# Mutating an antibody Fv against the Haemophilus influenzae sulfurtransferase TusD homolog

Target sequence: MRYVIAVKSPIYGKQGAFLAYQFAESLIKKEHEISQIFFFQDGVSNGNALVYPANDEVNLQKHWQMFSITYNVPLHLCVAASQRRGVVDNLTTPTTAHYNLAEGFTIAGLGEFIAASLNADRVITL

Starting Fv, numbered sequentially along each chain: VH: QVQLVQSGAEVKKPGASVKVSCKGSGYSLKDHPMHWVRQAPGQRLEWIGEILTEPNLDKYNQKFKGRVTLTVDISASTAYMELSSLRSEDTAVYYCARGIIINGQRAMDIWGQGTLVTVSS VL: DVVMTQSPLSLPVTPGEPASISCRSSQSLVNSYGNNLLNWYLQKPGQSPQLLIYGASNRASGVPDRFSGSGSGTDFTLKISRVEAEDVGVYYCMQNINLQDTFGQGTKVEIK

Folding the sequences together gives this model.
């Protein structure tokens, strides 16, 4: 089956993002397809390179990055949510020397998420 | 200084299994995926699969589905490839290779010396 | 599966002369970030493969600048500006755009 996974939970401080990751991993292992992972609301912190786990916590951002590159699953951050929460790439602010979008994540418009969701068998929000 | 040292040559009969080891030194195996690639005599390189231990991700060439198992023993700094139900076509040199990721691009930068597995009756 | 086709399969060269190897893929190797997921490996006689080029055009650490890669999409080229005796061996292109990594047939480079 083809899935789109939407993640609204922040990377740390709540379990929703970790559960979303475990669900994504399970889908691939059961030979399902994931067309994208869409991070919105507080979920955009999953793509913030300046947010770090505690020493004894799982580095969930590394997990997303390795998952994405291993299985070729795009990691998209909502534009509006990113702007509102200070996640910045060099494409939207080319004059700044500093941006904090983590490698492997892309800031994308809602249109791509809607198109992917219309073509999916399931859309799961976590 | 990064090195991958593989176990010695093996001779097996059809239907048996083989387990090739790959010991890494100079780095931690949990920080890099480990790939396995084989080369039959006079043939091209053929990718078998890859494994990463944290997160626990694996990926296999569908040609070997159900016959190959990749594992890593972090404490022994050793990766393993087990291939079951061996056939004469599985006669090849088997390589382990360390995966790297550079700017979102995957490659195999350090290779083991290879292990010859011969399958004959 | 993505089929990788190399040309030529055998390439005799004179030392000091340039060499060029073509690699074509059955599908585009461009990912969603615009990167070309094509690597070049060299296997010298009796040795393990070694990485030369990653991402179509980036030299791996320690690779001499006489090696260069170019191309995009489905058509890629490896060039050696001045072939040396140590450059003999079989050159492989490899794609890793999907879940089934595949190599080309190899191009055997020999000194005339």
């Amino acid at each position: 089956m083809r899935y789109v996974i939407a993640v609204k939970s922040p990377i740390y401080g709540k379990q929703g993002a970790f559960l979303a990751y475990q669900f994504a991993e399970s889908l691939i292992k059961k030979e399902h397809e994931i067309s994208q992972i869409f991070f919105f609301q507080d979920g955009v912190s999953n793509g913030n390179a300046l947010v770090y786990p505690a020493n004894d916590e799982v580095n969930l951002q590394k997990h997303w990055q390795m998952f994405s590159i291993t299985y070729n699953v795009p990691l998209h951050l909502c534009v509006a949510a990113s702007q509102r929460r200070g996640v910045v790439d060099n494409l939207t602010t080319p004059t700044t020397a500093h941006y904090n979008l983590a490698e492997g994540f892309t800031i994308a418009g809602l249109g791509e998420f809607i198109a992917a969701s219309l073509n999916a068998d399931r859309v799961i929000t976590l | 200084q990064v090195q991958l040292v593989q176990s010695g040559a093996e001779v097996k009969k059809p239907g048996a299994s083989v387990k090739v080891s790959c010991k890494g030194s100079g780095y931690s195996l949990k920080d890099h995926p480990m790939h396995w690639v084989r080369q039959a005599p006079g043939q091209r390189l053929e990718w078998i699969g890859e494994i990463l231990t944290e997160p626990n991700l694996d990926k296999y060439n569908q040609k070997f589905k159900g016959r190959v198992t990749l594992t890593v023993d972090i404490s022994a700094s050793t990766a393993y490839m087990e291939l079951s139900s061996l056939r004469s076509e599985d006669t090849a040199v088997y390589y382990c290779a360390r995966g790297i990721i550079i700017n979102g691009q995957r490659a195999m930068d350090i290779w083991g010396q290879g292990t010859l597995v011969t399958v004959s009756s | 599966d993505v089929v990788m086709t190399q040309s030529p399969l055998s390439l005799p060269v004179t030392p000091g002369e340039p060499a060029s190897i073509s690699c074509r893929s059955s599908q585009s190797l461009v990912n969603s970030y615009g990167n070309n997921l094509l690597n070049w490996y060299l296997q010298k006689p009796g040795q393990s493969p070694q990485l030369l080029i990653y991402g179509a055009s980036n030299r791996a650490s320690g690779v001499p600048d006489r090696f260069s890669g170019s191309g995009s999409g489905t058509d890629f080229t490896l060039k050696i500006s001045r072939v040396e005796a140590e450059d003999v061996g079989v050159y492989y292109c490899m794609q890793n755009i999907n879940l089934q990594d595949t190599f080309g047939q190899g191009t055997k480079v020999e000194i005339k």

All structures and effects on binding were computational predictions, not measurements.

## Step 1. Heavy 54 and 58

With heavy E to Y at position 54 and D to F at position 58, the variant was predicted to perform far worse than its parent, the starting Fv. Heavy E54 had grazed target K62 and H63, and the heavy D58 backbone had hydrogen-bonded to target Y71. The variant could not be placed reliably, leaving the cause unresolved, and was discarded.

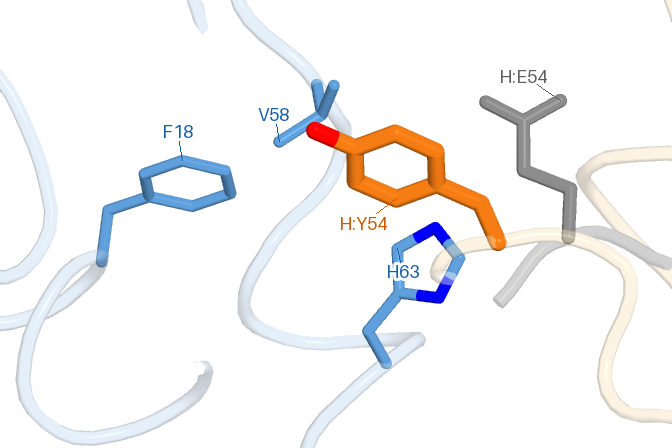
Heavy E (gray) to Y (orange) at position 54, with target F18, V58 and H63 (blue). The close-ups each come from a single predicted structure, whose polar contacts are dashed; only those that persist from model to model count as bonds in the text.

## Step 2. Heavy 106

With heavy R to F at position 106, the binder roughly matched the parent in prediction. Both side chains lay against target I69, suggesting that this contact did not need a charge. New contacts elsewhere, including a salt bridge from heavy D31 to target K62, brought no net benefit, and the parent was kept.

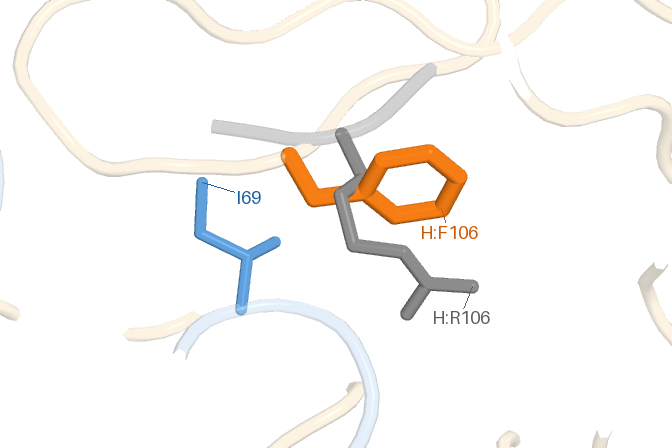
Heavy R to F at position 106, with target I69.

## Step 3. Heavy 57 and 106

After heavy L to I at position 57 and R to F at position 106, modelled engagement of the target was far worse, and the parent was retained. Heavy L57 had nestled among target E25, M66, F67, T70 and Y71, while heavy R106 touched target I69; the variant had no dependable binding geometry. Because the mutation at 106 was neutral alone, isoleucine was the likelier cause, perhaps because branching nearer the backbone fitted this largely hydrophobic site poorly.

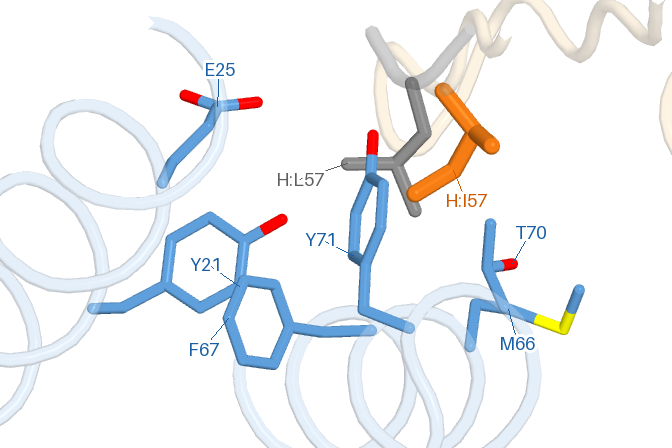
Heavy L to I at position 57, with target E25, M66, F67, T70 and Y71.

## Step 4. Heavy 58 and light 97

Heavy D to S at position 58 with light I to N at position 97 left predicted binding essentially unchanged. Their backbone hydrogen bonds, to target Y71 and N72 respectively, survived the side-chain swaps. Light N97 added another bond to target N72, which may only have repaid the cost of displacing water. Neither mutation was kept.

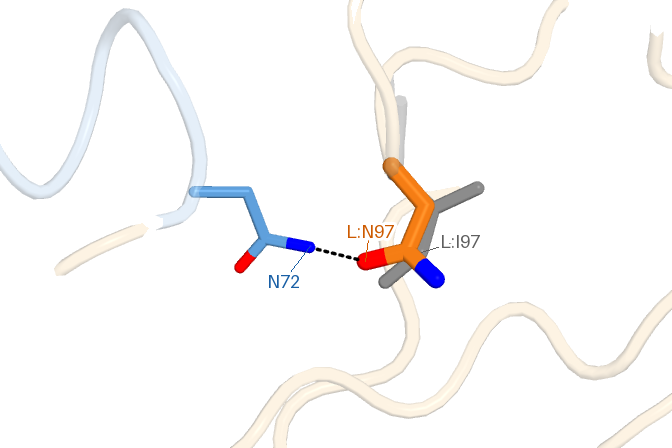
Light I to N at position 97, with target N72.

## Step 5. Heavy 52 and 55

The variant with heavy L to V at position 52 and P to F at position 55 was predicted to bind more strongly and became the parent. Heavy V52 preserved leucine's contact with target M66. Heavy F55 covered target H63 and M66, as proline had, and also reached K62. Broader coverage of this helix by the aromatic ring plausibly helped, although neither mutation was tested alone.

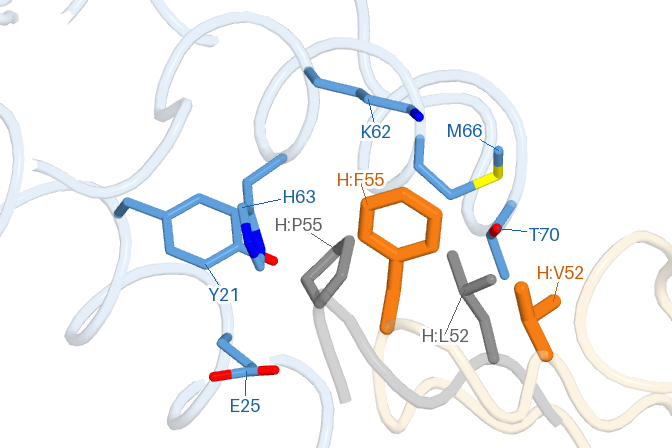
Heavy L to V at position 52 and P to F at position 55, with target K62, H63 and M66.

## Step 6. Heavy 104

Heavy G to M at position 104 raised the expected affinity and was carried forward. Glycine had made no consistent contact, whereas methionine lay against target I69, E103 and G104. Its flexible, nonpolar side chain probably filled unused space between the target's helix and loop.

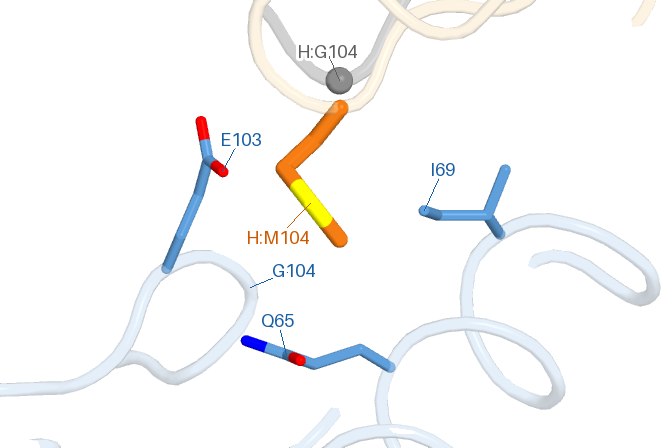
Heavy G to M at position 104, with target Q65, I69, E103 and G104.

## Step 7. Heavy 104 and light 33

With heavy M to Y at position 104 and light Y to N at position 33, the variant performed slightly worse in prediction and was dropped. Heavy Y104 hydrogen-bonded to the target Q65 backbone and touched S68, I69 and G104, but lost methionine's contact with E103. Light Y33 had bonded to the target G104 backbone and rested on G104 and F105; asparagine bonded to target T106 instead. The new polar contacts may not have offset the lost packing.

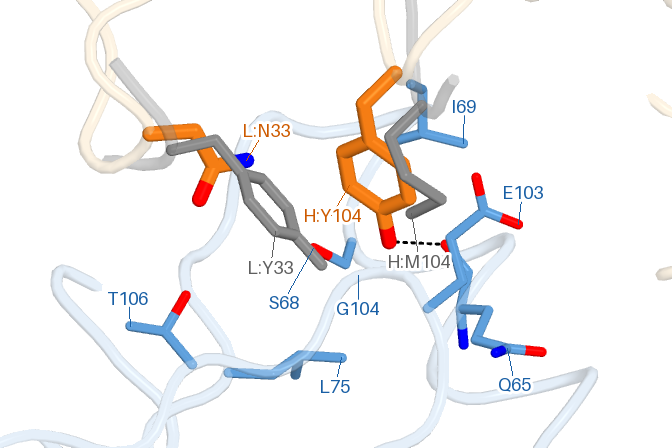
Heavy M to Y at position 104 and light Y to N at position 33, with target Q65, I69, G104 and T106.

## Step 8. Heavy 101 and light 33

With heavy I to G at position 101 and light Y to H at position 33, the binder was predicted to fall far short of the parent, which was kept. Glycine gave up nearly all of isoleucine's packing against target M66 and I69, probably leaving a gap over this hydrophobic patch. Light H33 traded contacts with target G104 and F105 for a hydrogen bond to T106. Among other shifts, heavy K65 lost its salt bridge to target E31. Neither mutation could be blamed individually.

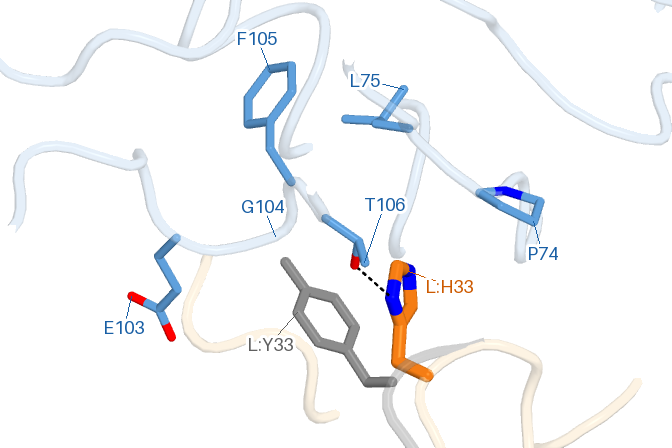
Light Y to H at position 33, with target G104, F105 and T106.

## Step 9. Heavy 101 and light 33

After heavy I to V at position 101 and light Y to N at position 33, modelled engagement was slightly better, and this variant became the parent. Valine, though smaller, still reached target M66 and I69. Light N33 lost tyrosine's bond to the target backbone and its contact with F105, but stayed against G104 and hydrogen-bonded to T106. Since histidine had also bonded to T106, the contrast with step 8 suggested that nonpolar bulk at heavy 101 mattered.

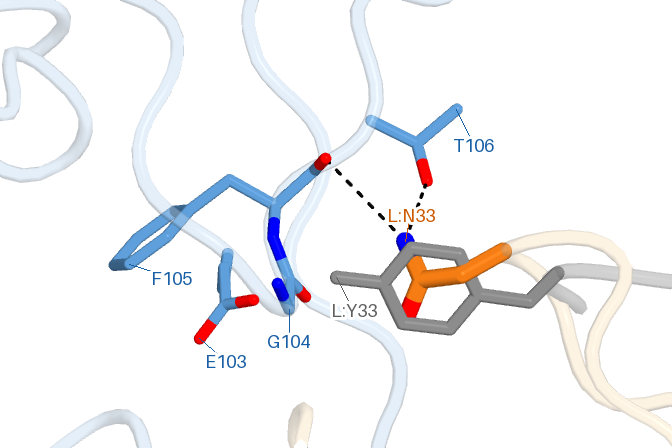
Light Y to N at position 33, with target G104, F105 and T106.

## Step 10. Heavy 101 and 104

Heavy V to T at position 101 with M to L at position 104 left computed binding about the same, and neither was adopted. The more polar threonine only skimmed target M66 and I69, while leucine held target I69 and E103 but lost Q65 and G104. New hydrogen bonds, from heavy Q62 to target E31 and heavy R106 to the target I69 backbone, may have compensated.

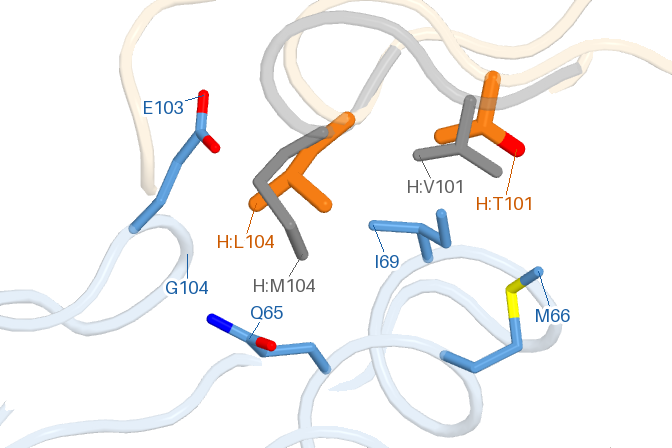
Heavy V to T at position 101 and M to L at position 104, with target M66, I69 and E103.

## Step 11. Heavy 58

The variant with heavy D to L at position 58 was predicted to bind about as strongly as the parent, which was retained. The hydrogen bond to target Y71 persisted, as it had with serine. This position apparently contributed mainly through its backbone.

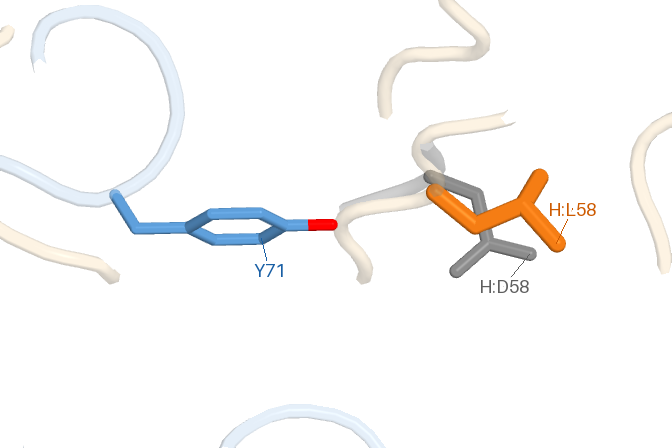
Heavy D to L at position 58, with target Y71.

## Step 12. Heavy 28 and 106

Heavy S to T at position 28 with R to K at position 106 made little difference to expected affinity, and both were set aside. Neither residue at heavy 28 consistently reached the target. Lysine, long and cationic like arginine, maintained the contact with target I69, although some packing elsewhere lapsed.

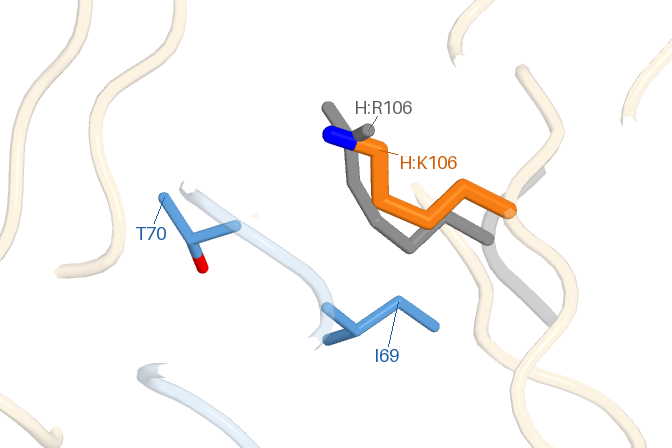
Heavy R to K at position 106, with target I69 and T70.

## Step 13. Heavy 50 and 103

With heavy E to S at position 50 and N to H at position 103, predicted performance was on par with the parent. Serine lost glutamate's marginal contact with target T70. Histidine packed against and hydrogen-bonded to target E103, which asparagine had only brushed. The contacts did not explain the lack of gain, and the parent stayed.

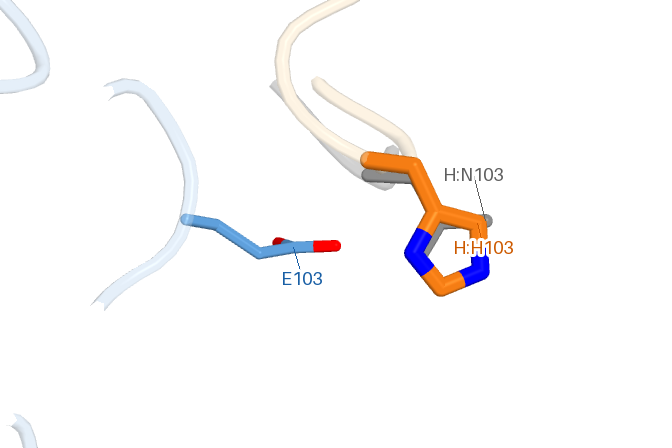
Heavy N to H at position 103, with target E103.

## Step 14. Heavy 106

With heavy R to K at position 106 alone, the binder roughly matched the parent in prediction and was not carried forward. Lysine again took arginine's place against target I69. As in step 12, heavy V101 lost contact with target M66, and light S32 with target P74, at no evident cost.

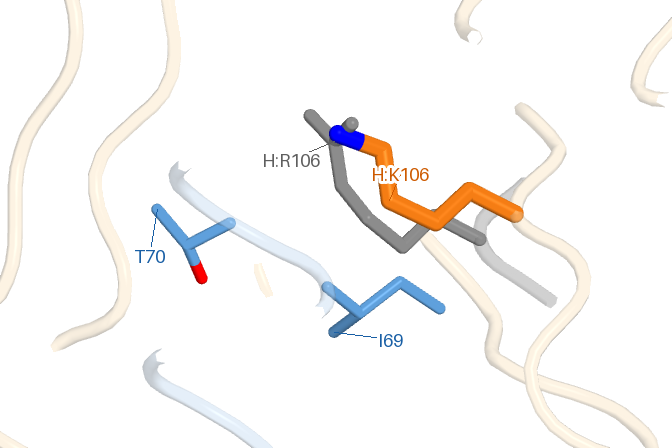
Heavy R to K at position 106, with target I69 and T70.

## Final design and target preferences

The best design came from step 9: VH: QVQLVQSGAEVKKPGASVKVSCKGSGYSLKDHPMHWVRQAPGQRLEWIGEIVTEFNLDKYNQKFKGRVTLTVDISASTAYMELSSLRSEDTAVYYCARGIVINMQRAMDIWGQGTLVTVSS VL: DVVMTQSPLSLPVTPGEPASISCRSSQSLVNSNGNNLLNWYLQKPGQSPQLLIYGASNRASGVPDRFSGSGSGTDFTLKISRVEAEDVGVYYCMQNINLQDTFGQGTKVEIK

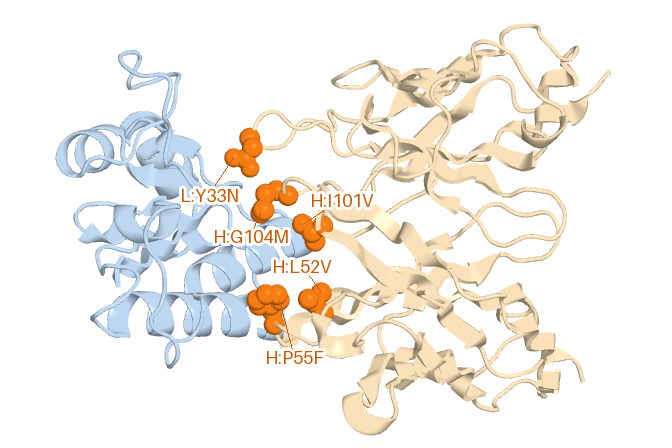
The final complex, with the target pale blue, the binder pale orange and mutated side chains as orange spheres.

It carried heavy V52, F55, V101 and M104 plus light N33, had a confidently modelled interface, and was predicted to bind far better than the starting Fv.

The predictions favored nonpolar coverage of the target's helical surface from K62 to Y71: leucine at heavy 57, phenylalanine at heavy 55 (tested only with valine at 52), a branched side chain such as valine at heavy 101, and methionine at heavy 104, reaching the adjoining target loop. Around this core, light N33 hydrogen-bonded to target T106, heavy K65 paired with target E31, and heavy K59 and light L99 lay against target Y71.

Heavy 58 and light 97 bonded through their backbones and, like heavy 106, tolerated some substitutions without benefit. The predictions argued against isoleucine at heavy 57, heavy G101 combined with light H33, and paired aromatics at heavy 54 and 58.